A phenylalanine on a helix of this Enterobacteriaceae phage tail fiber lay amid several side chains of the starting binder, a 125-residue nanobody. Every structure and outcome described here was computed, and none was measured at the bench.

Target sequence: MMHLKNIVAGNPKTPDQYQLTKKFGVVWLYDEDGKNWYEEQKNFAADTLKVAYDKSNIIVAINKDASKINPEGRSVVELPDITANRRADVSGRWMYYGEREQIIRRFIHRKNCASK

Starting nanobody, numbered sequentially rather than by an antibody scheme: QVQLQESGGGLVQAGGSLRLSCAASGRSLSDYNPGWFRKAPGKEREFVAAIHKRLGGTYYADSVKGRFAFSRDNAKNTVYLQMNSLKPEDTAVYYCVAQDKYKINILYDSDYDYWGQGTQVTVSS

Backbone model:
Amino acid sequence: MMHLKNIVAGNPKTPDQYQLTKKFGVVWLYDEDGKNWYEEQKNFAADTLKVAYDKSNIIVAINKDASKINPEGRSVVELPDITANRRADVSGRWMYYGEREQIIRRFIHRKNCASK
Amino acid sequence: QVQLQESGGGLVQAGGSLRLSCAASGRSLSDYNPGWFRKAPGKEREFVAAIHKRLGGTYYADSVKGRFAFSRDNAKNTVYLQMNSLKPEDTAVYYCVAQDKYKINILYDSDYDYWGQGTQVTVSS
């Protein structure tokens, strides 16, 4: 399972990356371990869910195609394409719980008081 | 393996337009970064344009930026190069190219494993 945490912009680190930045202004994105987001995408399986979550662990993107995810300022985790994970969406009600490597639904309490 | 077949080349007057097509077969272009290179007589092969799937952009050589538009039709497994405001300097054999989508650099002919046969574009004054 692939997991890239806290992805932020950083400087190019290879001649190829430097040349693309110089030529086209490409911005390189790295997780907290220094892994390049664009190079690490080869290690994702094609049939898994790629789930982006923000600093509050709220799920903000889900796609099987990692290239369609904007990872900057976020973390991206690879999860099995099973019913338990497919039920999540980007409504703000779903979180990634890293301790158990699970997607969970967050209940957002509505006021049940008789406010009319 | 992907196979690439260009079409749409020809003779056009300066200032004119031409649309090149590249039909892919054997594999879906969704697994590739497609691009265009060109070879003019007496010059080295030159990067023209590429779509980089993972970087999320379409990239152009400075010499064609603003005049050429590269697009993809996934339903037809085909890419197009719309060439507007053509100049005599654009005269070349144009090659459709493809690389694995996990390649990073798009700028060099050696970065591309798959090449079409080429189509001649001739721009007269």

That phenylalanine, F24, touched the binder's framework residue F47, Y59 in CDR2, and I106 and L107 in CDR3. Nearby, the binder's L55 and I104 rested on the target's W28 and Y38, while binder K53 formed a salt bridge with target D65. Each variant was made from the incumbent, the best design up to that point, and compared with it.

## Variant 1: N105H+Y108S

Swapping in N105H+Y108S was predicted to leave a far weaker binder. In CDR3, N105 had hydrogen-bonded to the target's D16 and Q19, and Y108 to Q19. Histidine merely rested against D16, and serine made no lasting contact. The lost hydrogen bonds offered a plausible cause, though the two mutations could not be judged separately.

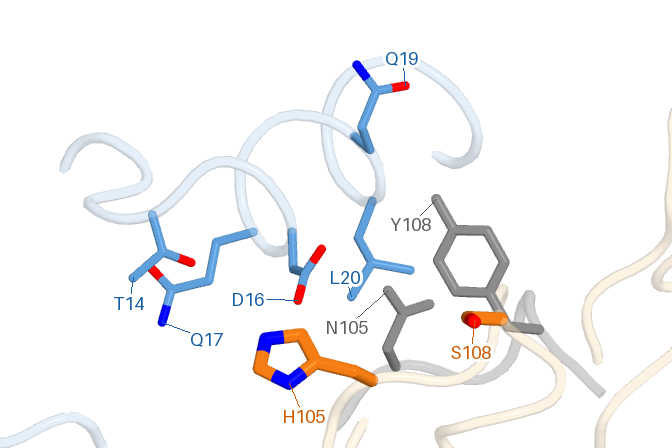
N105H+Y108S near the target's D16 and Q19, with old side chains in gray, new ones in orange and target residues in blue. Dashes in these pictures mark polar contacts in a single prediction; the text counts only contacts that most of the models share.

## Variant 2: Y108D

With Y108D, predicted binding stayed about where it was. Aspartate gave up both the packing and the hydrogen bond to the target's Q19, so these appeared dispensable. That cast suspicion on N105H in the previous variant, although serine was never tried alone.

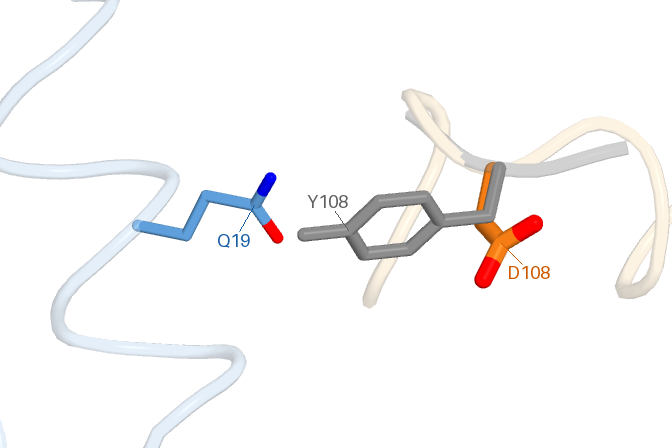
Y108D beside the target's Q19.

## Variant 3: Y102E

Y102E likely made the nanobody a looser binder than the incumbent, by prediction. This CDR3 tyrosine had lain across Q41 and K42 on a target helix. Glutamate touched only K42 and formed no salt bridge with it, suggesting that an opposite charge was a poor substitute for the ring's broad face.

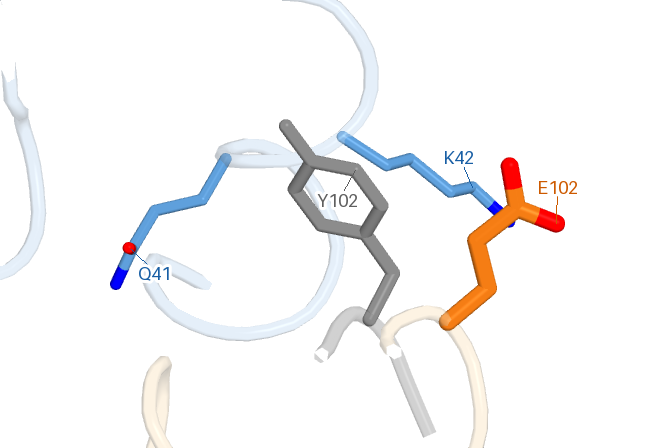
Y102E with the target's Q41 and K42.

## Variant 4: R54F

Under R54F, the modelled interface became stronger, and the variant became the incumbent. The CDR2 arginine had packed against the target's Y38 and Q41 and hydrogen-bonded to the Y38 backbone. Phenylalanine lost that bond and settled against Q41 and S67. An uncharged side chain may have suited the spot because it cost less to remove from water.

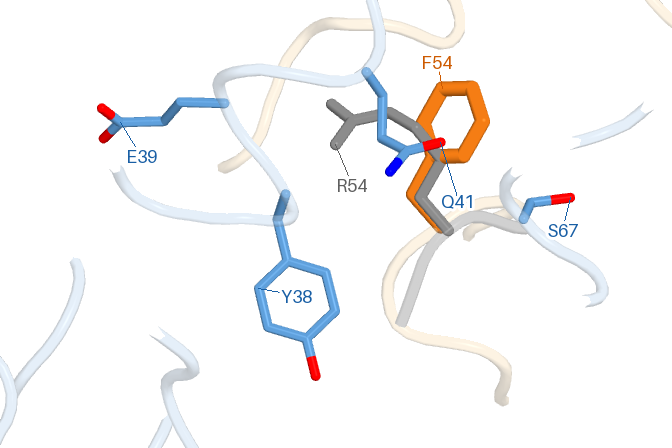
R54F among the target's Y38, Q41 and S67.

## Variant 5: F54L+I106L

Swapping in F54L+I106L gave a stronger predicted binder, and both mutations were carried forward. L54 kept the target's Q41 but left S67, while L106 touched L20 and F24 as isoleucine had. Elsewhere, the binder's L55 and Y59 regained contact with target V26, and framework D62 formed a salt bridge with target K23. The pair may have improved the overall seating, but neither could be credited alone.

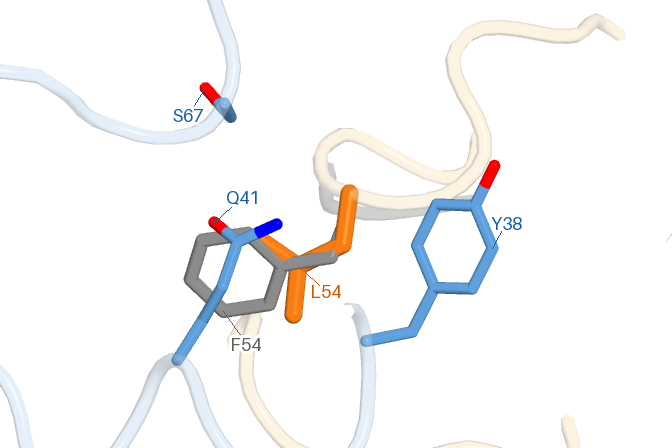
F54L, one of the two mutations, with the target's Y38, Q41 and S67.

## Variant 6: Y108W

Computed binding was essentially unmoved by Y108W, and tyrosine was retained. Tryptophan only grazed the target's D16 and Q19 and lost the hydrogen bond to Q19. Since a small acid and a large ring had both been tolerated, position 108 seemed to contribute little.

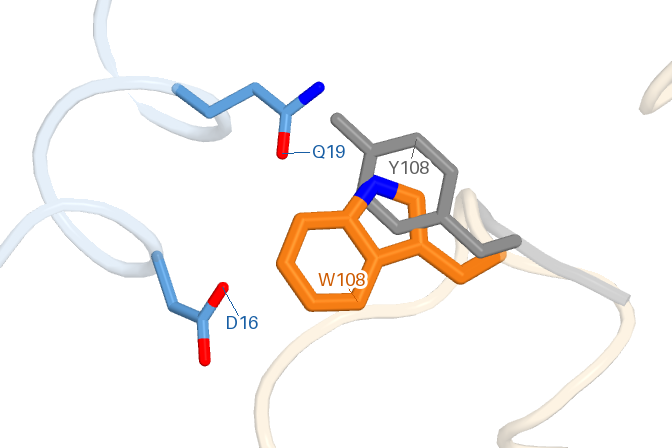
Y108W near the target's D16 and Q19.

## Variant 7: L54I

L54I made the nanobody a tighter binder in the prediction and gave a new incumbent. Leucine had touched only the target's Q41, whereas isoleucine reached Y38 as well. The two are isomers, so the gain probably came from shape, with the branch nearer the backbone fitting better against the target's tyrosine.

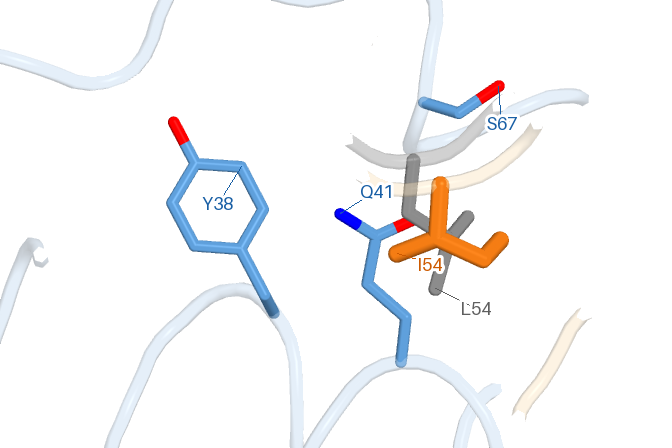
L54I among the target's Y38, Q41 and S67.

## Variant 8: Y102R

Under Y102R, the interface was predicted to weaken. Like glutamate, arginine kept the target's K42 and lost Q41. With both charges faring poorly, the missing ring was a likelier explanation than repulsion from the lysine alone.

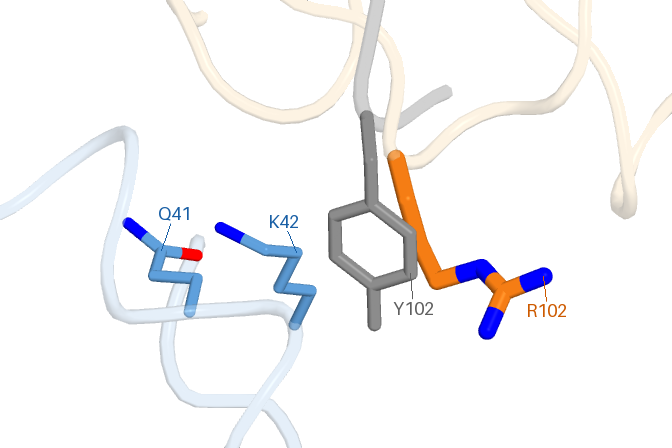
Y102R with the target's Q41 and K42.

## Variant 9: L107S

Swapping in L107S left a much weaker binder in the model. This CDR3 leucine had nestled among Q19, L20, K23 and F24 on one face of a target helix. Serine scarcely reached K23 and F24, and the binder's I104 also lost the target's W28 and E39. The leucine thus appeared both to cover a hydrophobic patch and to steady its own loop.

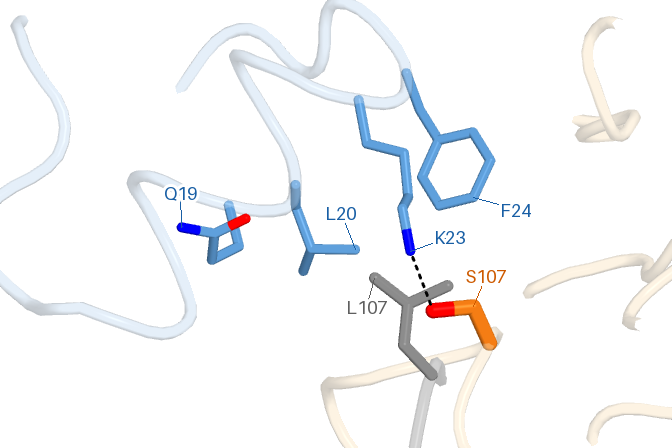
L107S facing the target's Q19, L20, K23 and F24.

## Variant 10: I54Y+Y102K

With I54Y+Y102K, predicted binding fell steeply. Y54 kept the target's Q41 but lost Y38, and K102 kept K42 but lost Q41. Each mutation removed packing from the same stretch of helix, and this variant alone could not divide the blame.

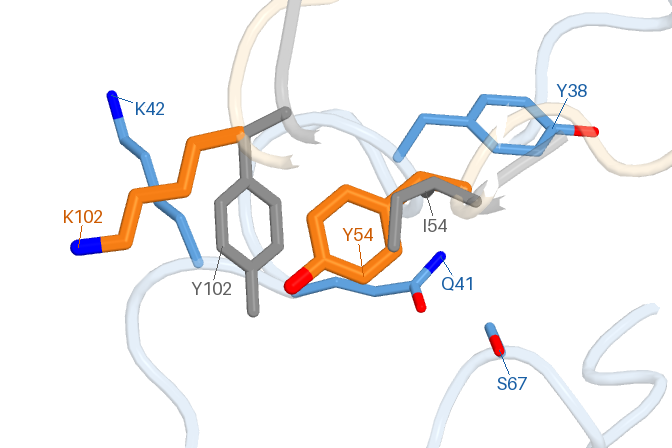
I54Y+Y102K with the target's Y38, Q41, K42 and S67.

## Variant 11: Y59E

Y59E was expected to make the nanobody a far looser binder. The CDR2 tyrosine had covered the target's F24 and V26, and with glutamate no reliable bound arrangement emerged. New contacts therefore could not be read, but a carboxylate would be costly to bury against two nonpolar side chains.

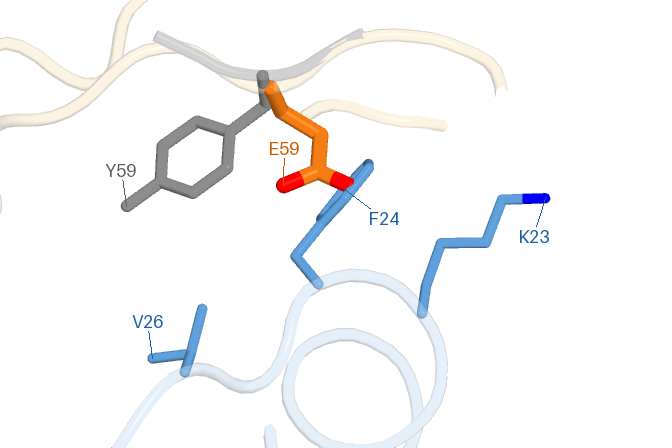
Y59E laid onto the earlier design's pose, near the target's K23, F24 and V26.

## Variant 12: L55W+N105V

Under L55W+N105V, the computed interface became much weaker. In CDR2, tryptophan kept the leucine's contacts with the target's W28 and Y38 and added L20 and V26, while the binder's Y59 lost V26. Valine still touched target D16 but could not form asparagine's hydrogen bonds to D16 and Q19. Crowding, lost bonds or both may have outweighed the extra packing.

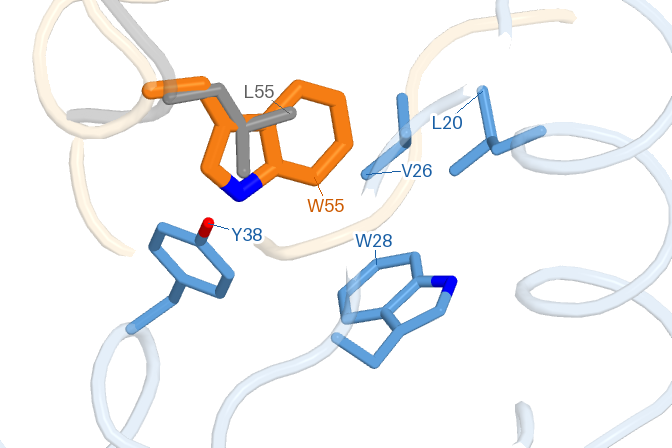
L55W, one of the two mutations, among the target's L20, V26, W28 and Y38.

## Variant 13: Y59R

Swapping in Y59R was predicted to leave a far weaker binder. Arginine still touched the target's F24 but lost V26, and the binder's F47 and L107 came away from target F24 and L20, respectively. Together with glutamate, this suggested that the nonpolar patch favored a ring over either charge.

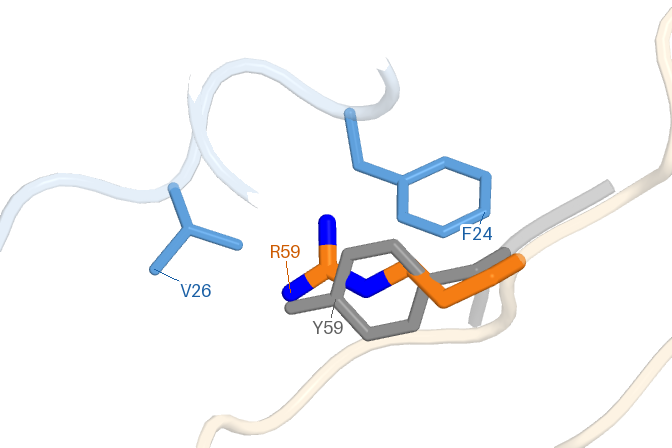
Y59R beside the target's F24 and V26.

## Variant 14: Y102K

Modelled binding went down with Y102K. Lysine touched the target's K42 without reaching Q41, and the binder's N105 and Y108 lost their hydrogen bonds to target Q19. The decline was milder than with I54Y+Y102K, implying that I54Y had added a penalty of its own there.

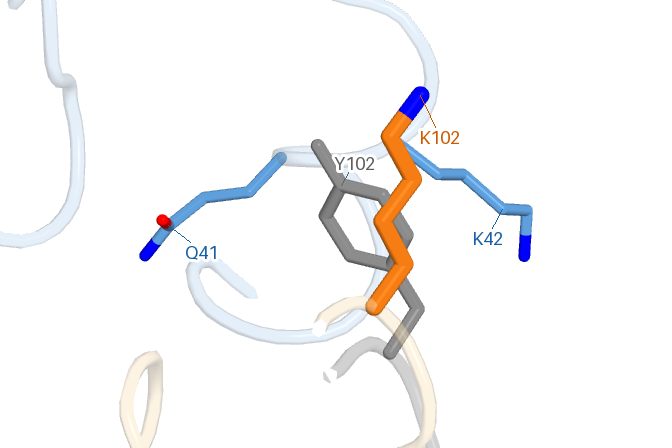
Y102K with the target's Q41 and K42.

## Variant 15: L106R

L106R made the nanobody a much looser binder in the prediction. This CDR3 leucine only brushed the target's L20 in the incumbent, yet arginine left no trustworthy model of the complex. So light a contact did not explain the result, though a long, charged side chain may have been hard to accommodate near the target's L20 and F24.

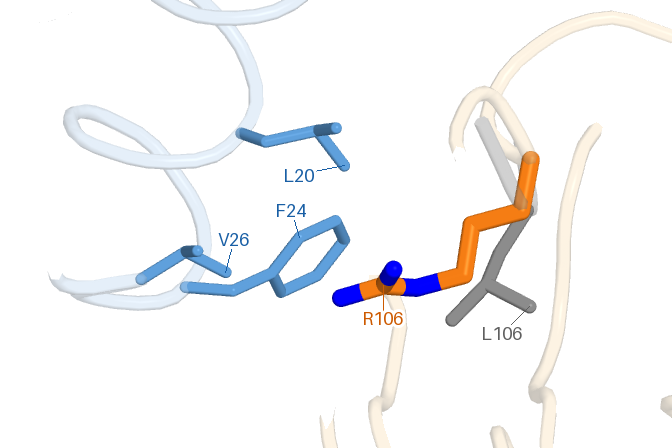
L106R near the target's L20, F24 and V26.

## Variant 16: N105Y+L107F

Under N105Y+L107F, the predicted interface weakened sharply. Y105 packed against the target's D16 and Q17 but lacked asparagine's hydrogen bonds. F107 kept the target's Q19, L20 and F24 and lost K23. Larger rings seemed to fit this helix poorly, although either mutation could have been responsible.

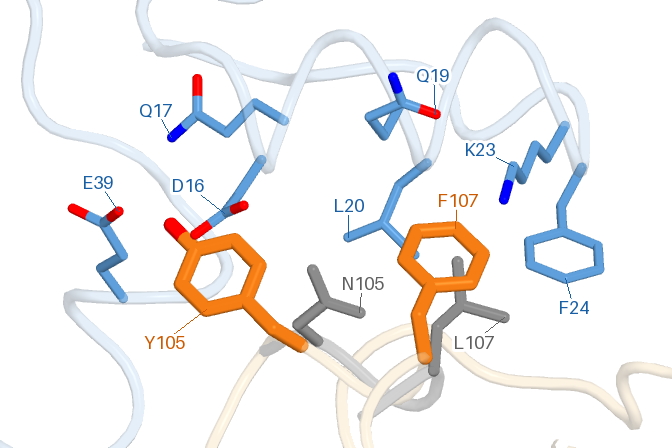
N105Y+L107F with the target's D16, Q17, Q19, L20, K23 and F24.

## Variant 17: Y102E

Swapping in Y102E, now in the incumbent carrying I54 and L106, again left a weaker predicted binder. This time glutamate held neither of the tyrosine's target partners, Q41 and K42, and the binder's L55 lost target W28. The preference for the ring thus held in two backgrounds.

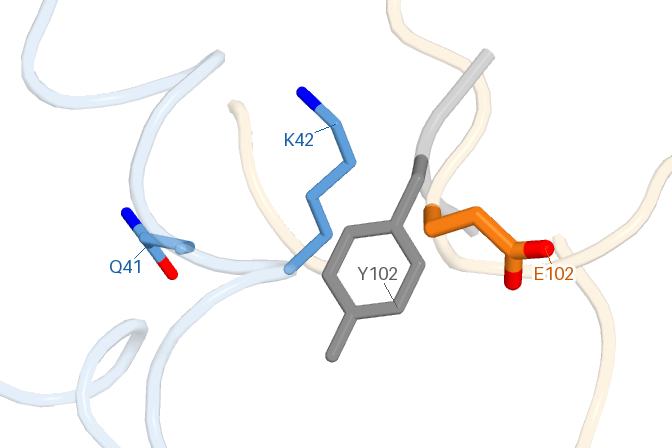
Y102E beside the target's Q41 and K42.

## The final design and its site

The best design overall was variant 7, which differed from the start by R54I+I106L. It was predicted to bind far better than the starting nanobody, with a confidently modelled interface.

Final sequence: QVQLQESGGGLVQAGGSLRLSCAASGRSLSDYNPGWFRKAPGKEREFVAAIHKILGGTYYADSVKGRFAFSRDNAKNTVYLQMNSLKPEDTAVYYCVAQDKYKINLLYDSDYDYWGQGTQVTVSS

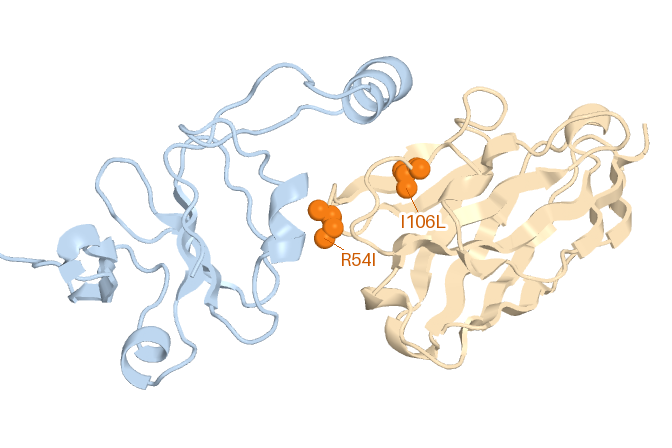
The whole final complex, with the target in pale blue, the binder in pale orange and the side chains that differ from the start as orange spheres.

The predictions favored hydrophobic side chains of well-matched shape. The binder's L107 against the target's L20 and F24, and its Y59 over F24 and V26, appeared to carry the interface. Binder Y102 was preferred across target Q41 and K42, and isoleucine did best at binder position 54, against target Y38 and Q41. Leucine at 106 belonged to the best design, though its benefit was never isolated.

The models also favored keeping the binder's N105, with its hydrogen bonds to target D16 and Q19, and L55, against target W28 and Y38, but these were changed only alongside other mutations. Binder F47, I104 and the salt-bridging K53 and D62 went untested, while position 108 tolerated very different residues. The changes to avoid, by prediction, were a charge at binder position 59 or 102, arginine at 106, a small polar residue at 107 and, less certainly, tyrosine at 54.